Client: The binder covers an exposed strand and a neighbouring hydrophobic patch on 3-hydroxyacyl-[acyl-carrier-protein] dehydratase from Paenibacillaceae.

The target is: MEIPVTSVLPHRYPFLLIDRVTEVEPGVWARGYKNVSINEWFFQGHFPDEPIMPGVFIAEAMGQLGAFAIHKPDQAPSVGMIASMKEIKFNKPVGPGDRLDLFYEVMSHKGPFVKGNAQASVNGETVAKVAEMIVFLKGAEGK

The starting minibinder, 88 residues long, is: GYDFYDFLDEFYENMFDEEKIEEMMEDTLDRLKELGVEVYQSMKIDPDDAILNFGVKGEDYEDLSEEAAMLVVQASRLPLQLFDLRNQ

The two are predicted to dock like this:
Amino acid sequence: MEIPVTSVLPHRYPFLLIDRVTEVEPGVWARGYKNVSINEWFFQGHFPDEPIMPGVFIAEAMGQLGAFAIHKPDQAPSVGMIASMKEIKFNKPVGPGDRLDLFYEVMSHKGPFVKGNAQASVNGETVAKVAEMIVFLKGAEGK
Amino acid sequence: GYDFYDFLDEFYENMFDEEKIEEMMEDTLDRLKELGVEVYQSMKIDPDDAILNFGVKGEDYEDLSEEAAMLVVQASRLPLQLFDLRNQ
């Protein structure tokens, strides 16, 4: 059964960067994807002569998936926000027509902070990887 | 008031303007310094790829006030976007 992304993430247009979450091992990892279209709003500025998805949005997509990896069914949606990135690398450009496949694996969860590793790929080839990303969860732990 | 989505609106509006992103970064880092929070950032060009880092010195994330944590969240995007703009 496909899990509705909006049931977990409060993000909406234009901030929501995940089209589908395809697999979840609760508390351990999640997989999902974004289809990258020629009509993405960020291509008008990045770059007019060569559309390349900004690295910050590839990172943001991985961070949003992190919130999904630790979400519980009865929990209200939480805003998953990147707070740190260690050894983030961008291996290949991502552009129109690519399906950006995403993976986030939880390493630890302490209070409102989730630490994990993540990667993004296109056609099975790594396009981005981060050794350690901390995601701050607001609304789930703030009270 | 000013929340994460207000930050995202401001960031999206200015993200292709290097000078404005620099201003946002300086302002955010100044506010963190006022709260006693020190961050690290580094960039190394590996022969094949750029390697970037951003985080809180001492790794004391659980000790951050909510105000400080939100500023760290805001700041974490700015070095990466600045690098991207400058390395065109």

How are substitutions in the binder judged?

Consultant: Each variant is built on the running best and compared with it. All structures and outcomes come from computation, with nothing measured by experiment.

Client: What happens with F11L, E59A and E62P?

Consultant: Computed binding goes down. L11 loses contact with target V56, and A59 gives up a salt bridge to target K86, although P62 adds contact with target F113. The cost cannot be assigned to one substitution.

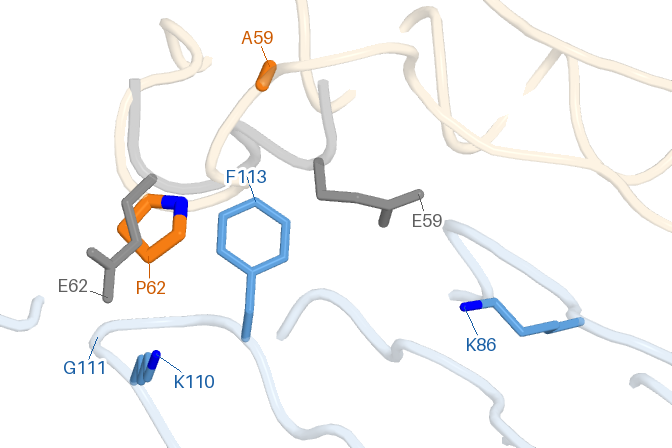
E62P and E59A near target K86, K110 and F113, with old side chains gray, new ones orange and target residues blue. Dashes in these pictures mark polar contacts in a single prediction; the discussion ignores those that don't recur across predictions.

Client: And F11D, Y61V and R77I?

Consultant: They are predicted to weaken binding greatly, and no reliable bound arrangement emerges. Previously, F11 touched target V56, Y61 lay against target S84, F113 and I134, and R77 paired with target E60. Disturbing three sites together may be too much.

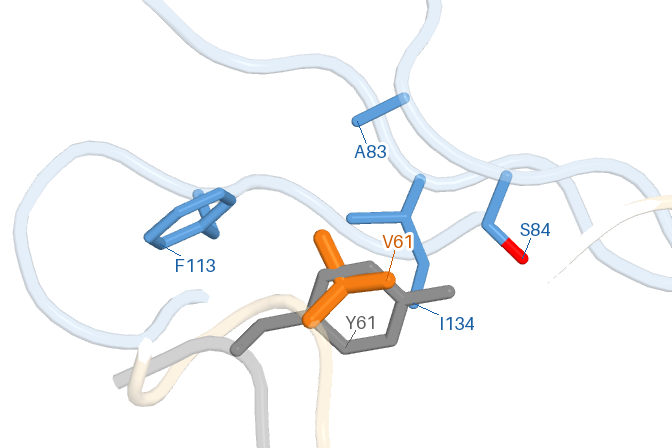
Y61V beside target S84, F113 and I134.

Client: What about Y12F, V73A and R77Y?

Consultant: Computed binding goes up, and this becomes the running best. In helix 3, Y77 replaces the salt bridge to target E60 with a hydrogen bond, keeps the bond to the target's I82 backbone, and adds packing against target M81 and I82. A73 touches less than valine did but may make room for the ring. F12 retains target P14, F15 and W41.

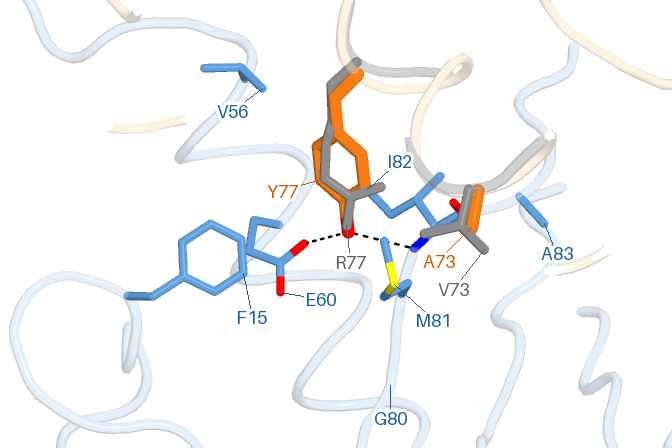
R77Y and V73A among target V56, E60, M81 and I82.

Client: How do D48Y, V72Y and S76Y fare?

Consultant: They are predicted to destabilize the complex severely. Y76 reaches target M85 but loses serine's hydrogen bond to the target's I82 backbone. Y72 stays on target A83, and Y48 remains peripheral. Two large rings plausibly crowd helix 3 against the target strand.

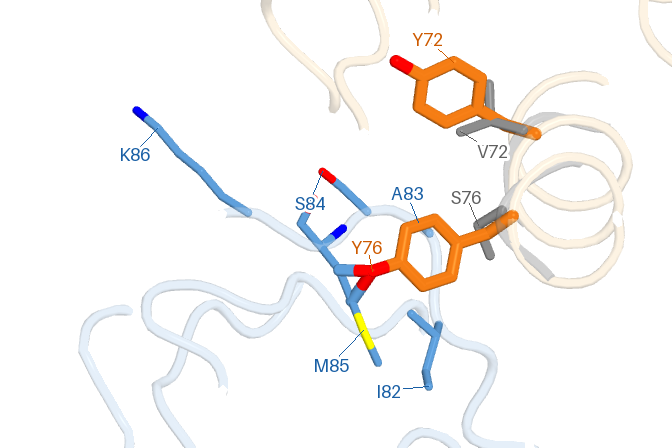
S76Y and V72Y along target I82, A83 and M85.

Client: What do F7A, L8F and L52R do?

Consultant: They lower computed binding. In helix 1, A7 leaves target M81, while F8 shifts there from target F15. R52 keeps its strand's backbone pairing but loses target F90, so poorer hydrophobic packing is a likely cause.

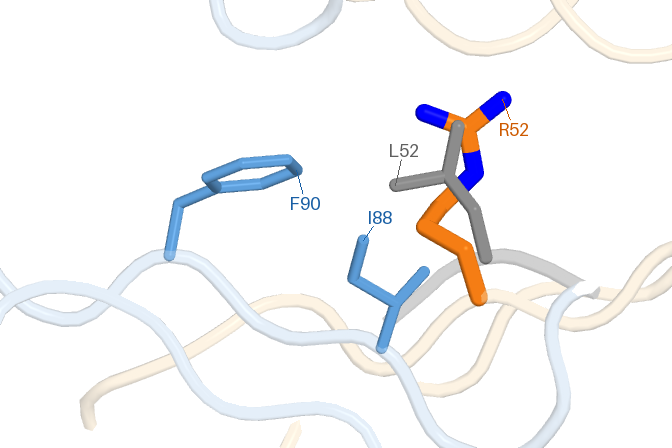
L52R beside target I88 and F90.

Client: And F4I, N53W and E62R?

Consultant: Computed binding falls sharply. I4 keeps target V79 and M81 but misses H11 and F15. W53 loses a hydrogen bond to the target's E87 backbone, and R62 leaves target K110, perhaps through charge repulsion. Any of these could contribute.

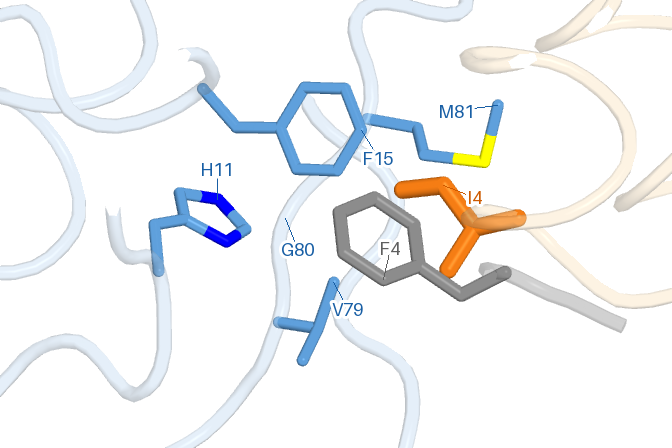
F4I near target H11, F15, V79 and M81.

Client: What comes of F12M, G55T and Y77V?

Consultant: The variant is predicted to weaken binding. V77 touches only target V56, losing both of tyrosine's hydrogen bonds, and M12 loses target F15. A new contact between T55 and target K86 apparently cannot compensate.

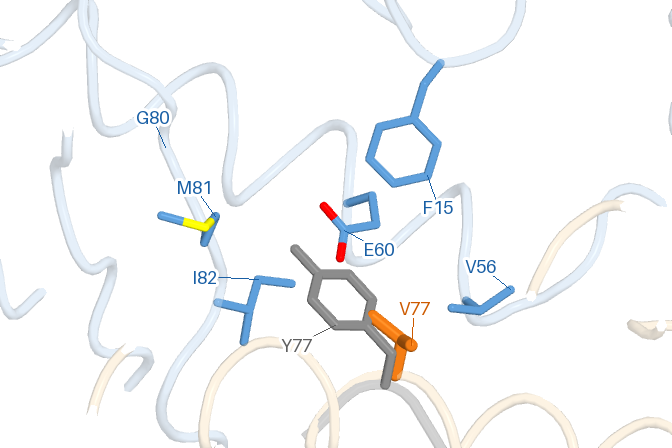
Y77V with target V56, E60 and I82.

Client: How about D49E, I51V and M70E?

Consultant: Computed binding is about level, so the running best stays. E49 and V51 preserve their contacts along the target strand. E70 trades packing against target F136 for a salt bridge to target K138, possibly an even exchange.

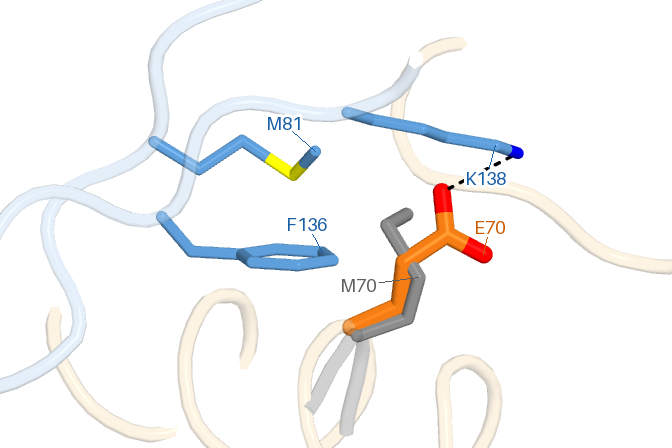
M70E near target M81, F136 and K138.

Client: And L52P, F83N and D84S?

Consultant: These are predicted to destabilize the complex. Proline has no backbone NH, and P52 loses the pairing with target E87 and I88. N83 lets go of target F90. S84 bonds to target H46 but lacks aspartate's bonds to the backbone of target G55 and V56.

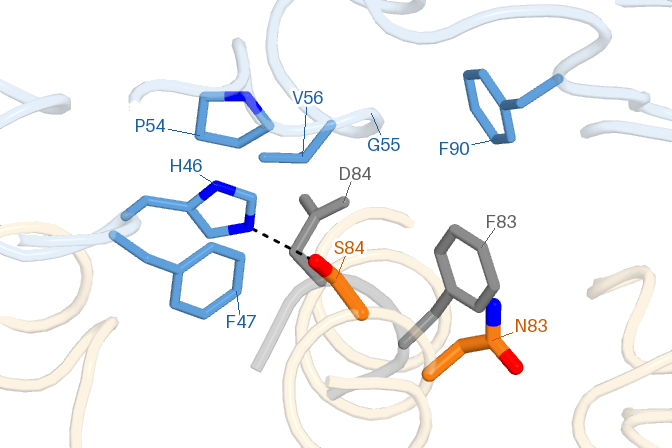
D84S and F83N near target H46, G55, V56 and F90.

Client: What about F12L, E59R and Y61N?

Consultant: Predicted binding hardly changes, and they are not kept. L12 still sits on the hydrophobic patch, exchanging target F15 for F57. R59 loses the salt bridge to target K86, and N61 retains only target F113. The contacts do not explain why these losses cost so little.

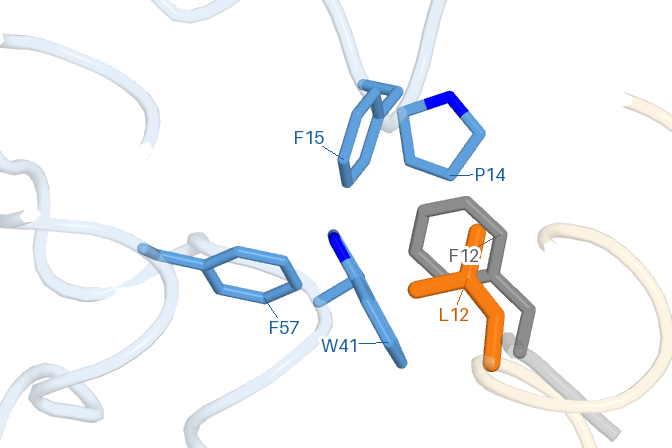
F12L against target P14, F15, W41 and F57.

Client: What is the effect of L52V and F54L?

Consultant: Computed binding drops steeply. Both strand residues keep their backbone hydrogen bonds, while V52 rests against target I88 instead of F90. That scarcely accounts for so large a fall; the smaller side chains may also support the binder's own fold less well.

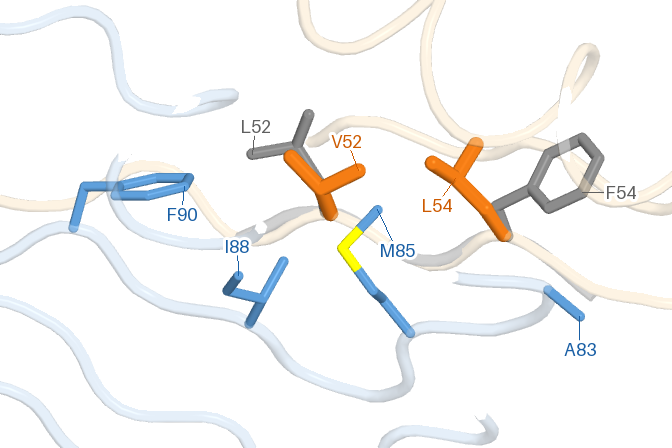
L52V and F54L beside target M85, I88 and F90.

Client: And M70E with Q81M?

Consultant: The pair is predicted to strengthen binding and is carried forward. E70 again forms a salt bridge with target K138, while the binder's new M81 only grazes target V56. M70E was part of a neutral variant earlier, so Q81M or the combination may matter, though the contacts do not show how.

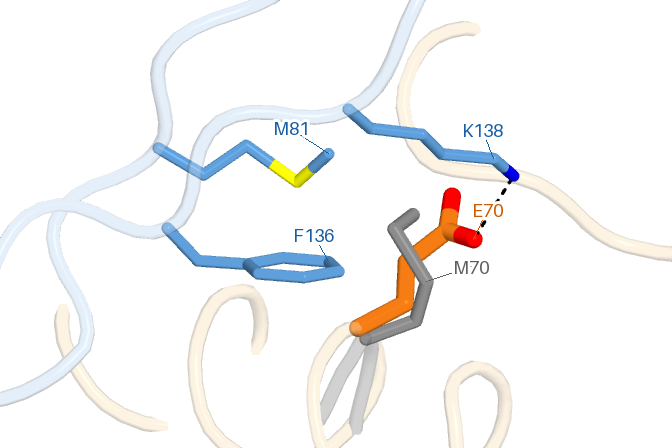
M70E with target M81, F136 and K138.

Client: How do F16Y, E59M and F83L turn out?

Consultant: They are predicted to stabilize the complex, giving a new running best. In its loop, Y16 gains a hydrogen bond to the target's F42 backbone, presumably through the added hydroxyl. L83 keeps contact with target F90, whose backbone now pairs with binder A50. M59 drops the salt bridge to target K86, which therefore looks dispensable.

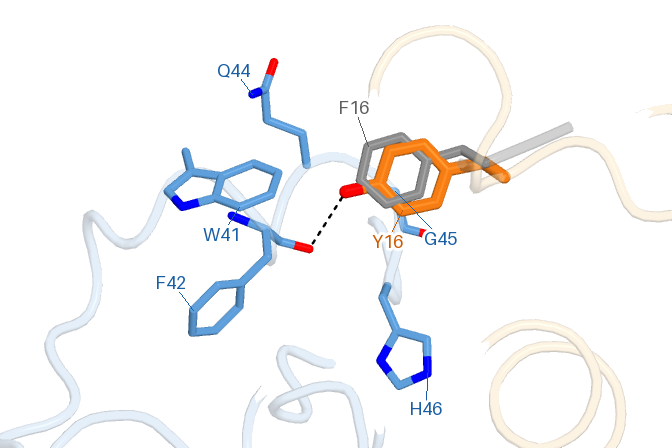
F16Y near target F42, Q44 and G45.

Client: What about Y40E, D46T and S76A?

Consultant: Computed binding holds steady, and the running best stands. Binder positions 40 and 46 make no lasting target contact. A76 still nestles against target I82 and A83 without serine's hydrogen bond, suggesting that small size matters more than the hydroxyl.

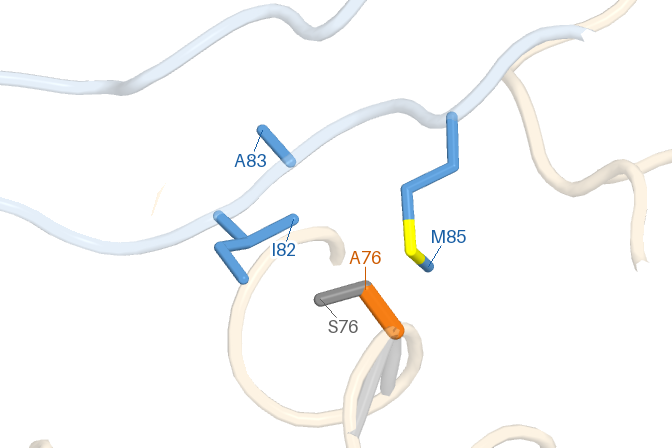
S76A beside target I82 and A83.

Client: And S76A together with D49E and I51V?

Consultant: Predicted binding is essentially unchanged, so none is adopted. E49 swaps a salt bridge to target K89 for a hydrogen bond to target N91. V51 touches target E87 and K89, and A76 behaves as before.

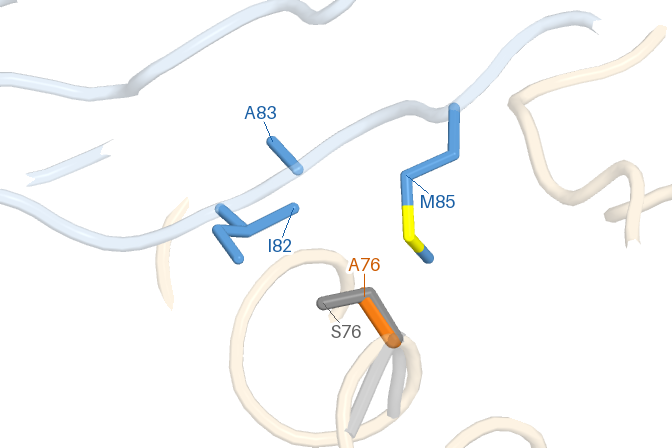
S76A with target I82, A83 and M85.

Client: What happens with F11M, Y61N and D84W?

Consultant: Computed binding goes down. W84 touches target P54 but loses the hydrogen bonds to target H46, G55 and V56. N61 leaves target A83 and S84, and position 11 stays marginal. Since Y61N appeared in a neutral variant, losing the aspartate is the likelier cause.

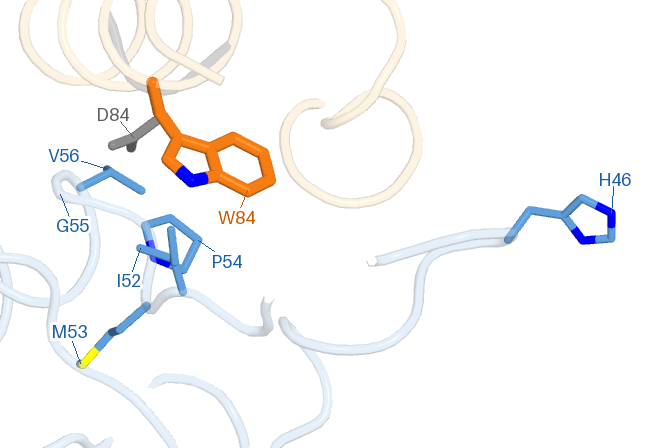
D84W among target H46, P54, G55 and V56.

Client: And F12L, N53R and E66R?

Consultant: They leave computed binding about the same and are not retained. L12 keeps target W41 and F57 but loses F15. R53 exchanges a hydrogen bond to the target's E87 backbone for a salt bridge to its side chain, and position 66 remains at the fringe.

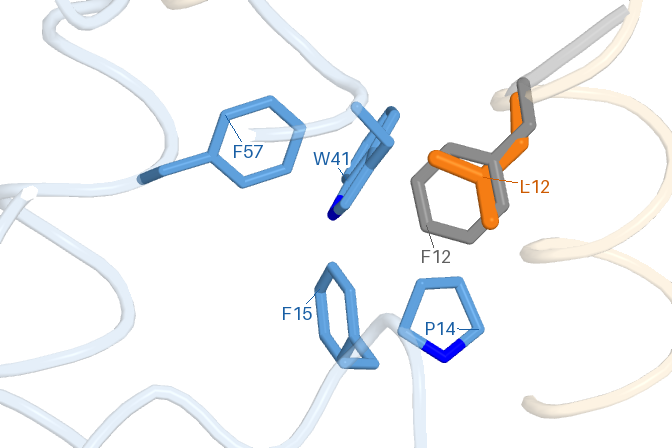
F12L near target F15, W41 and F57.

Client: Which design is best overall?

Consultant: The one carrying Y12F, F16Y, E59M, M70E, V73A, R77Y, Q81M and F83L. Its computed binding is far above that of the start, and its interface is confidently predicted.

Its sequence is: GYDFYDFLDEFFENMYDEEKIEEMMEDTLDRLKELGVEVYQSMKIDPDDAILNFGVKGMDYEDLSEEAAELVAQASYLPLMLLDLRNQ

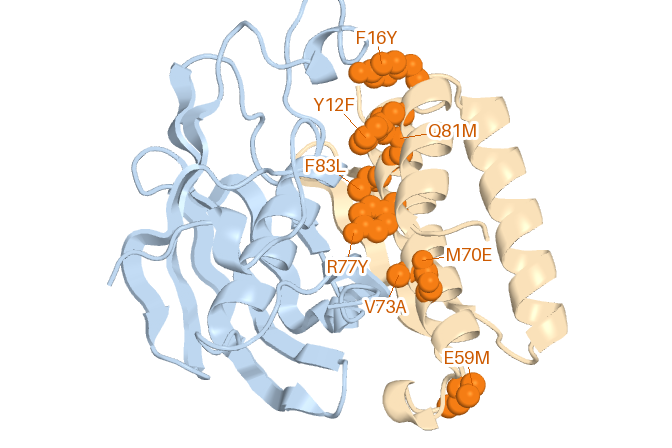
The whole final complex, with the target pale blue, the binder pale orange and side chains that differ from the start as orange spheres.

Client: So what does this target want from a binder?

Consultant: The substitutions came in groups, so individual preferences are inferences. The predictions favor a binder strand paired with the target's M85 to F90, keeping L52 and F54. They also favor hydrophobic side chains at binder positions 4, 8 and 12 over the patch around target F15 and W41, with either phenylalanine or leucine at 12, and Y16 nearby to bond with the target backbone.

Along helix 3, they favor small residues at 73 and 76, Y77 to combine packing with hydrogen bonds to target E60 and I82, and hydrophobic residues at 80 and 83 against target F90. D84 meets the start of a target helix at G55 and V56, where backbone NH groups should suit a carboxylate.

The binder's peripheral salt bridges at 49 and 59 appear negotiable. The changes to avoid, by these predictions, are bulky rings at 72 and 76 together, proline in the pairing strand, shrinking 52 and 54 together, and side chains at 77 or 84 that give up their hydrogen bonds to the target backbone.